User: The target is a DUF2787 domain-containing protein from Alteromonadales, and the binder is a 92-residue minibinder.

Target sequence: MTIQINTEGLSVPVSKSFVGLLTSSLMKNNAIIDGVDEPNQSDVTANVNSITFNFRSPDYSAENGGYYPVEINIERQGDTWQLCYITDFAYVGSGYFTELAKNTDFDFTHDEFQSVLGIDRLSEAAEFYLIWEANFLEYAVNFEVFELSITHHD

Starting design: MSSKKEKKKKLKLKLLTFIYSFKLKLLKAMNESYKDGKITKEDVKEFIKEFLKNNEKLRQEFKETGDFDKVIEKMESVYEDVLKPFNKKIKK

Backbone model:
């Protein structure tokens, strides 16, 4: 595993614990892949330019509520990787018309914070991000409520 | 127009921050109780479910009234009622 995620200069205070969760999760995923008898690939991400992390609770549904799913995307930037967005989702609508929609979106690529309240500059959400991230880490690390899926893209 | 819209967005963000800060405080207390074996993961799940349900009602009320102070006062009262069954189990 050689993934290094650069958090310097981000408009909100992404913690080392948050980055550590992503990198350790990717390392664990790559260890499973390396367990197959493949040609020497010192980095299974060599041809990958984008990685998406999906944290989902199997108990979350429109009927039952629960823990909002979270999606994080990172993209290759030379020898390092950059955060593109951190987004959680919630069901909206009712009956046959429920759908999963963006609820809170920290968009580093466009420097925007989006919520049900509208769109603002990402830096305006720095205090909220700190608290949002801490809540997420309690769920993901301490209560282990999520199942993680990692998707690689070109 | 933009000044009024910007002020309203800042008030709404303050409300979200307050709600999540209060939730974080409760989650940390529940984590201590969970690790001590005083409550189960199912207990935490039920508390968060009820908490999130009440949060959505309060957010809708703020969207309709725009009265931040009133919503905060109501939120504190509702959350005391939600917290009451877990009060002796939650480490503060």
């Amino acid at each position: 595993m050689t993934i290094q995620i650069n958090t310097e200069g981000l408009s909100v205070p992404v913690s080392k614990s948050f980055v550590g969760l992503l990198t350790s999760s990717l390392m664990k995923n790559n260890a499973i892949i390396d367990g197959v008898d493949e040609p020497n690939q010192s980095d299974v991400t060599a041809n990958v330019n984008s990685i998406t992390f999906n944290f989902r609770s199997p108990d979350y549904s429109a009927e039952n509520g629960g823990y909002y799913p979270v999606e994080i995307n990172i993209e290759r930037q030379g020898d390092t990787w950059q955060l593109c967005y951190i987004t959680d989702f919630a069901y909206v609508g009712s009956g046959y018309f429920t759908e999963l929609a963006k609820n809170t979106d920290f968009d580093f690529t466009h420097d925007e914070f989006q919520s049900v309240l509208g769109i603002d500059r990402l830096s305006e959400a720095a205090e909220f991000y700190l608290i949002w991230e801490a809540n997420f880490l309690e769920y993901a690390v301490n209560f282990e409520v999520f199942e993680l899926s990692i998707t690689h893209h070109d | 127009m933009s000044s009024k819209k910007e002020k309203k967005k800042k008030l709404k963000l303050k409300l979200l921050t307050f709600i999540y800060s209060f939730k974080l405080k409760l989650l940390k207390a529940m984590n201590e109780s969970y690790k001590d074996g005083k409550i189960t993961k199912e207990d935490v799940k039920e508390f968060i479910k009820e908490f999130l349900k009440n949060n959505e009602k309060l957010r809708q009320e703020f969207k309709e009234t725009g009265d931040f102070d009133k919503v905060i006062e109501k939120m504190e009262s509702v959350y005391e009622d939600v917290l009451k069954p877990f009060n002796k189990k939650i480490k503060k």

How does the binder sit?

Advisor: Its helix 1 lies along the target's L117, F128, N135 and F143, while helix 2 meets the target's D59, N64, Y67 and Y139. All structures and outcomes here are computed, with no experimental confirmation.

User: In helix 1, L16 rests on target L117 and F128, N31 meets target N142 and F143, and K35 grazes N142. How does L16→Q/N31→Q/K35→R bind compared with the start?

Advisor: It is predicted to bind far more weakly. No reliable placement emerges, so any explanation is tentative, but polar glutamine may suit the greasy patch around position 16 poorly.

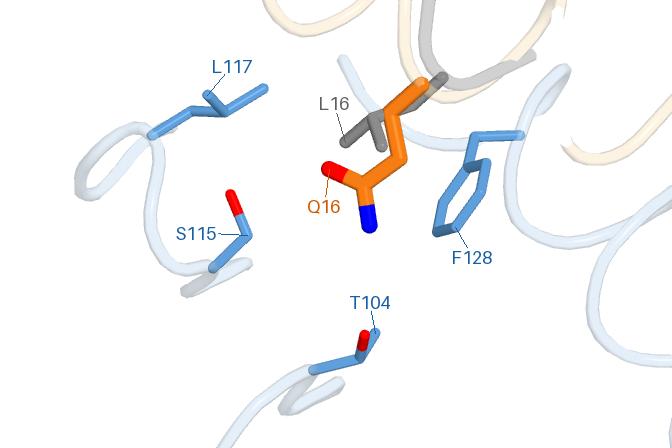
L16→Q near target L117 and F128, with the old side chain gray, the new one orange and target residues blue. Throughout, dashed lines are the polar contacts of just the one model drawn; some don't hold up in repeat predictions, and the text doesn't count them.

User: Binder R59, in helix 2, brushes target N103 and V116. Is the R59→Q version a better binder?

Advisor: Yes, it is predicted to be better, and becomes the working design. Q59 settles against target V116, and binder L13 and L16 gain contacts. A shorter, neutral side chain probably fits more easily beside valine.

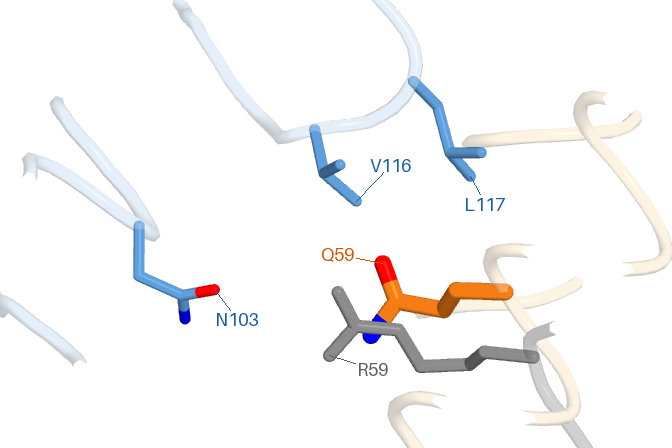
R59→Q near target N103, V116 and L117.

User: In helix 1, Y20 lies against target F128 and W132, its backbone hydrogen-bonding to N135. Binder N31 meets target N142 and F143. Might Y20→D/N31→R bind more poorly?

Advisor: Yes, poorer binding is expected. R31 forms a salt bridge with target E138, but D20 keeps only the backbone bond. Losing the aromatic packing may outweigh the new charge pair.

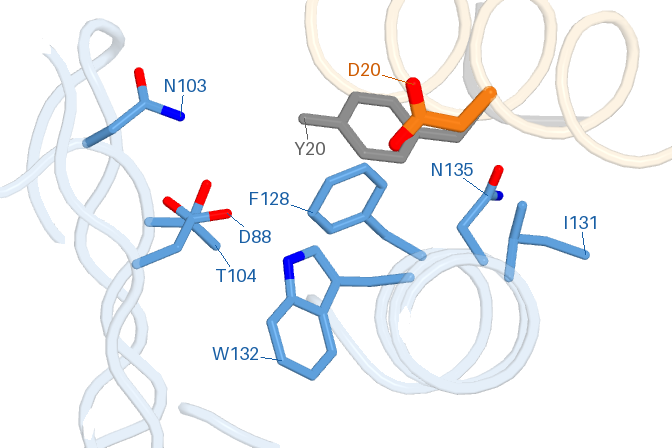
Y20→D near target F128, W132 and N135.

User: In helix 1, K23 touches target N135 and hydrogen-bonds to Y139, while Y34 leans on target F143. In helix 2, F62 grazes target L117. What happens with K23→Y/Y34→W/F62→L?

Advisor: Predicted binding gets much weaker. The binder shifts, Y23 hardly reaches target N135, and W34 and L62 have no stable contact. The lost hydrogen bond or the bulkier rings could be responsible.

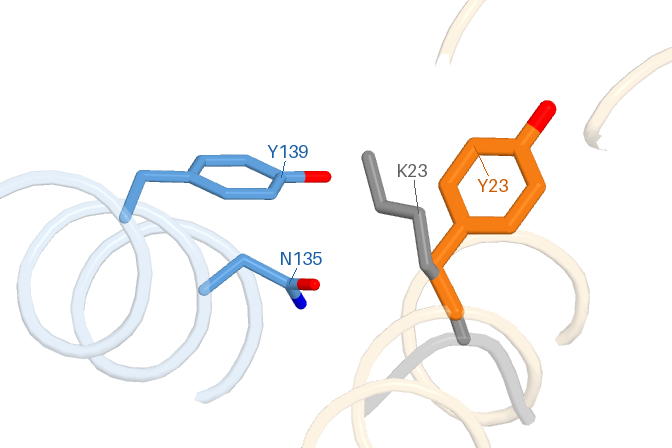
K23→Y near target N135 and Y139.

User: Describe how Y20→D alone, replacing the ring against target F128 and W132, compares with the working design.

Advisor: It binds more weakly in the prediction. D20 retains target F128 and the backbone bond to N135, but loses W132. A small, charged side chain seems a poorer match for this aromatic surface.

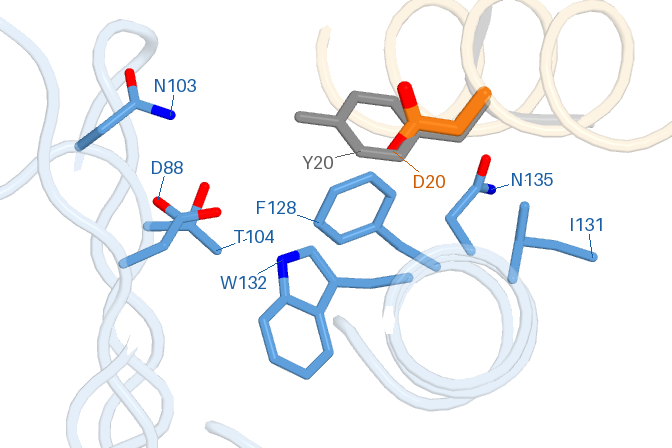
Y20→D beside target F128, I131 and W132.

User: K9, in helix 1, skims target I119 and D120. In helix 2, I48 sits against target Y67 and Y139, and K49 hydrogen-bonds to target N64's backbone. Is K9→R/I48→F/K49→E a better binder?

Advisor: No, it is predicted to be far poorer. R9 pairs with target D120 and F48 keeps both tyrosines, but E49 loses contact and binder K45 leaves target Y67. The charge reversal or the larger ring may unsettle helix 2.

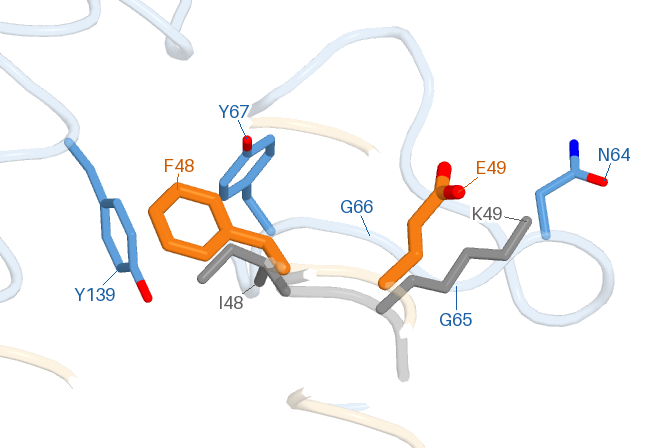
I48→F/K49→E near target N64, Y67 and Y139.

User: In helix 1, K9 skims target D120, L16 meets target F113, L117 and F128, and L27 nestles among target N135, E138, Y139 and F143. Might K9→R/L16→R/L27→M bind more poorly?

Advisor: Yes, much poorer binding is expected. M27 keeps the same partners and R9 bridges to target D120. R16 hydrogen-bonds to target T104 but gives up F113 and L117. Burying a charge there is plausibly costly, though this trial does not isolate it.

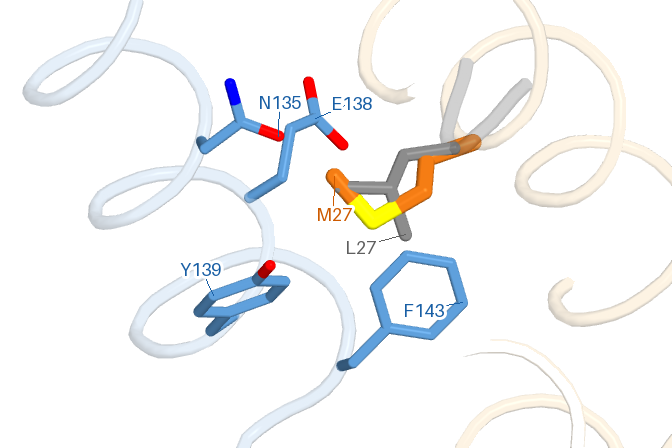
L27→M among target N135, E138, Y139 and F143.

User: Binder K9 lightly touches target I119 and D120. K45, in helix 2, forms a salt bridge with target D59 and holds Y67 by packing and a backbone hydrogen bond. What happens with K9→E/K45→R?

Advisor: Predicted binding improves, and both changes join the working design. R45 keeps the salt bridge and packing, while E9 sits near target D120. Like charges ordinarily repel, so the contacts do not explain the gain.

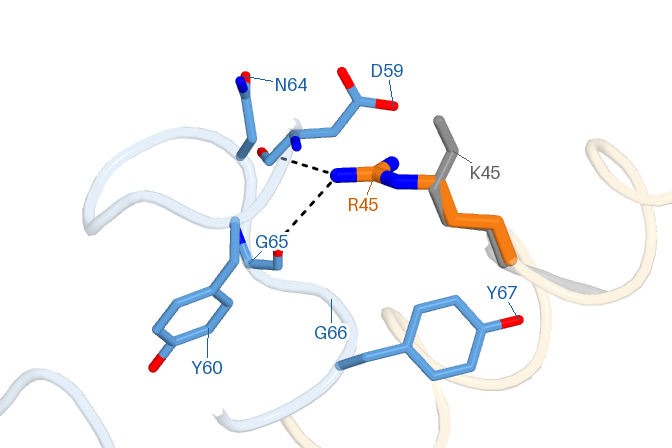
K45→R near target D59 and Y67.

User: In helix 1, T17 now touches target E127, Y20 covers target F128, W132 and N135, and N31 meets target F143. How does T17→I/Y20→D/N31→R compare?

Advisor: It is predicted to bind about as well, so the working design stays. I17 adds target F128, D20 loses target W132, and R31 pairs with target E138. The gains may offset the missing ring.

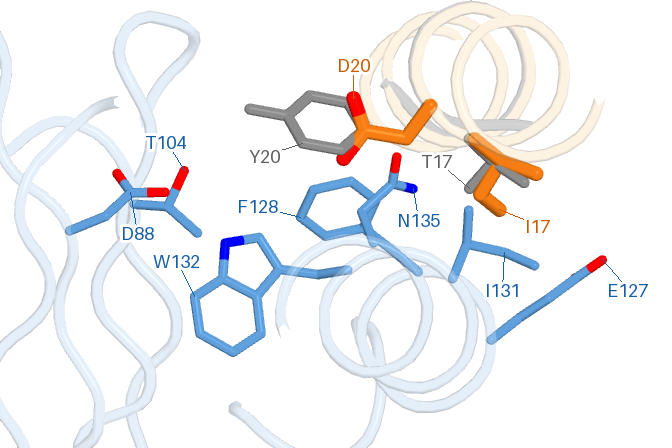
T17→I/Y20→D near target E127, F128 and W132.

User: Binder E9 lies near target D120, Y20 covers the aromatic patch, and its neighbour S21 grazes target I131. Is E9→K/Y20→D/S21→G a better binder?

Advisor: No, it is modelled as far poorer. K9 bridges to target D120, D20 loses target W132, and G21 still only grazes I131. Glycine may destabilize the helix, but any of the changes could contribute.

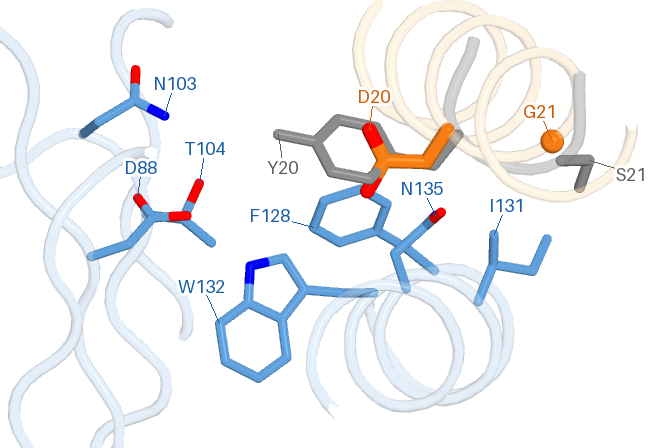
Y20→D/S21→G near target F128, I131 and W132.

User: Might E9→L, removing the negative charge beside target D120, bind more poorly?

Advisor: Yes, poorer binding is expected. L9 only brushes target L117 and D120. Glutamate is therefore preferred over leucine here, despite the apparent repulsion. It might stabilize its own lysine-rich helix, but the target contacts offer no explanation.

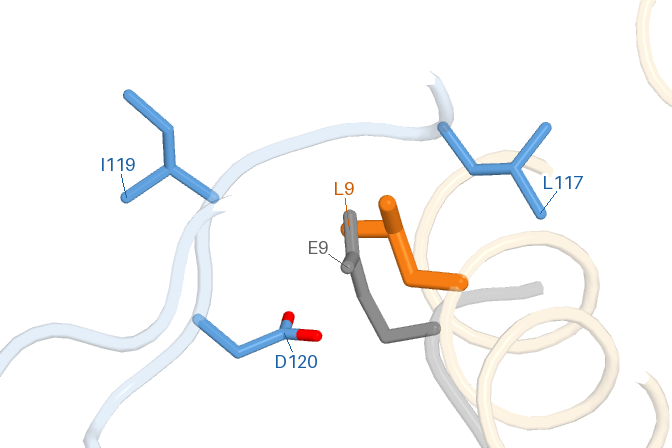
E9→L near target L117, I119 and D120.

User: Binder E9 neighbours target D120, while D43, in helix 2, has no lasting target contact. What happens with E9→K/D43→T?

Advisor: Predicted binding gets much weaker. K9 gains a salt bridge with target D120 and T43 remains out of contact, which does not account for the drop. An attractive charge pair is no guarantee of a better design.

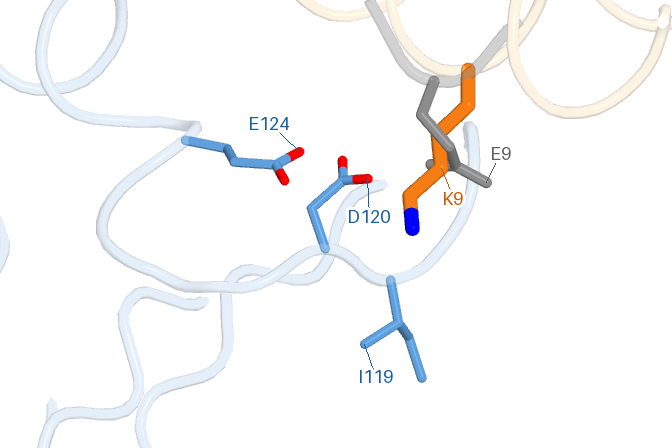
E9→K near target I119, D120 and E124.

User: In helix 1, K12 touches target L117 and hydrogen-bonds to its backbone, and L15 grazes it. Binder R45 holds target D59 and Y67. Describe how K12→R/L15→I/R45→K compares.

Advisor: It is predicted to bind more weakly than the working design. R12 adds bonds to target I119 and D120, I15 stays marginal, and K45 keeps both partners. These contacts leave the loss unexplained.

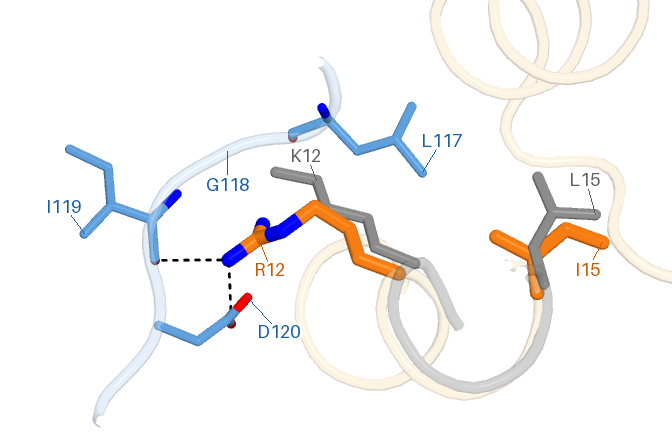
K12→R/L15→I near target L117, I119 and D120.

User: L13, in helix 1, tucks against target F113, E124 and A125. E56, in helix 2, hydrogen-bonds to target Y68. Is L13→N/E56→W a better binder?

Advisor: No, it should be far poorer, according to the prediction. N13 keeps target F113 and hydrogen-bonds to D120 and E124's backbone, while W56 trades target Y68 for V116. The new polar bonds may not repay the loss of leucine's packing and the Y68 bond.

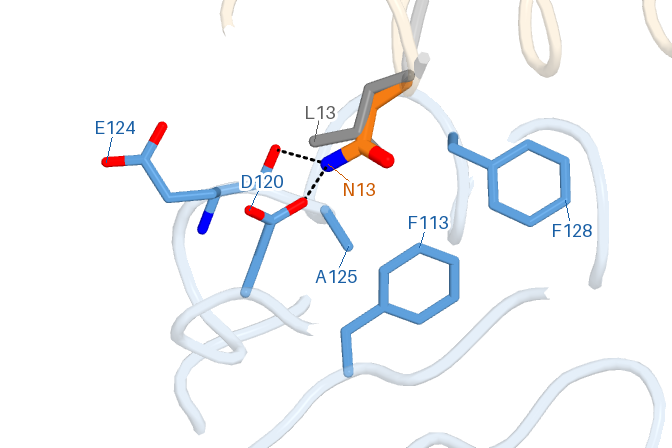
L13→N near target F113, D120 and E124.

User: In helix 2, R45 holds target D59 and Y67, and K63 skims target V116 and L117. Might R45→A/K63→E bind more poorly?

Advisor: No, similar binding is expected, and the working design stays. A45 loses the salt bridge but touches target Y67 and bonds to it through the backbone, while E63 loses contact. That salt bridge appears dispensable, though gains elsewhere may compensate.

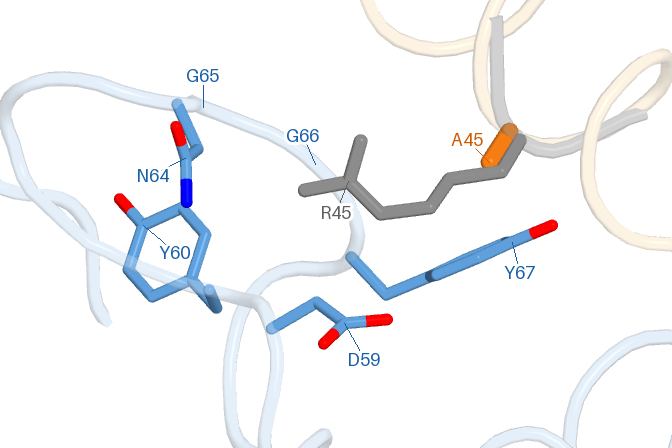
R45→A near target D59 and Y67.

User: Binder K12 holds target L117, Y20 covers target F128, W132 and N135, and N31 meets target F143. What happens with K12→Y/Y20→D/N31→R?

Advisor: Predicted binding improves, and all three changes enter the working design. Y12 spreads across target S115, V116 and L117, D20 keeps target F128 and the N135 bond, and R31 bridges to target E138. Since Y20→D/N31→R brings no gain in earlier combinations, the new ring's packing may matter, but it is not tested alone.

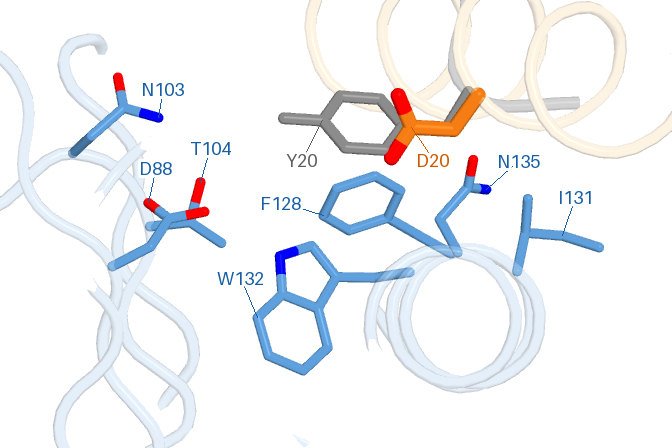
Y20→D near target F128, W132 and N135.

User: Binder T17 now touches target E127 and F128, while K23 lies against target N135 and Y139, hydrogen-bonding to the latter. How does T17→I/K23→A compare?

Advisor: It is predicted to bind more weakly. I17 keeps the same partners, but A23 loses target Y139 and scarcely reaches N135. Alanine's lack of reach and of a side-chain hydrogen bond is a plausible cause, though the changes come together.

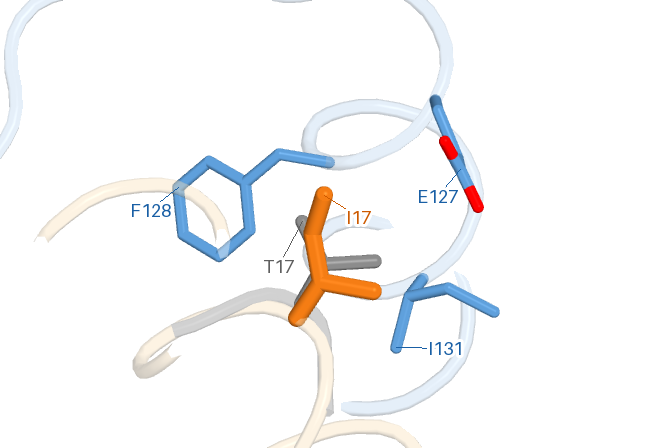
T17→I near target E127, F128 and I131.

User: Which design is best overall?

Advisor: The one carrying K9→E/K12→Y/Y20→D/N31→R/K45→R/R59→Q. It is predicted to bind far better than the start, with a confidently modelled interface.

Final design: MSSKKEKKEKLYLKLLTFIDSFKLKLLKAMRESYKDGKITKEDVREFIKEFLKNNEKLQQEFKETGDFDKVIEKMESVYEDVLKPFNKKIKK

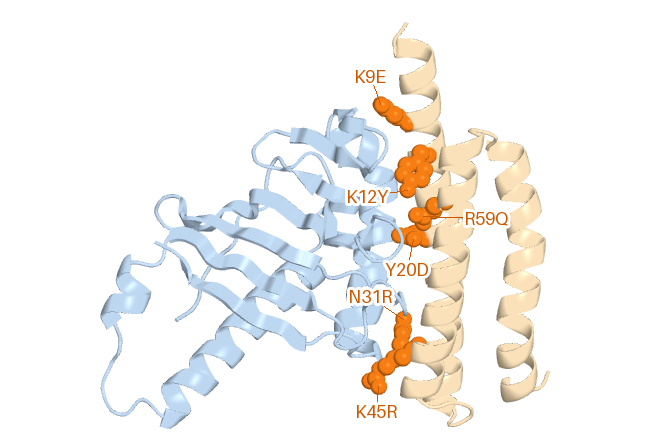
The final complex, with the target pale blue, the binder pale orange and side chains that differ from the start as orange spheres.

User: What does this target want from a binder?

Advisor: The predictions favor a hydrophobic stripe on helix 1, with L13 and L16 against target F128, and L24 and L27 along the target's surface from A134 to F143. Beside it, they favor a long hydrogen-bond donor at binder position 23, reaching target Y139. In helix 2, the best design keeps I48 and K49 at target Y67, and E56 bonded to target Y68. Most of this rests on grouped changes or retained contacts.

Single changes support glutamine over arginine at binder position 59, glutamate over leucine at 9, and tyrosine over aspartate at 20. Aspartate nevertheless appears in the best design, alongside an aromatic ring at 12 over target S115 to L117 and an arginine at 31 facing target E138. Binder position 45 seems tolerant.

The predictions disfavor combinations that put polar residues at binder positions 13 or 16, restore a positive charge at 9, replace the lysine at 23, or pair a ring at 48 with an acid at 49.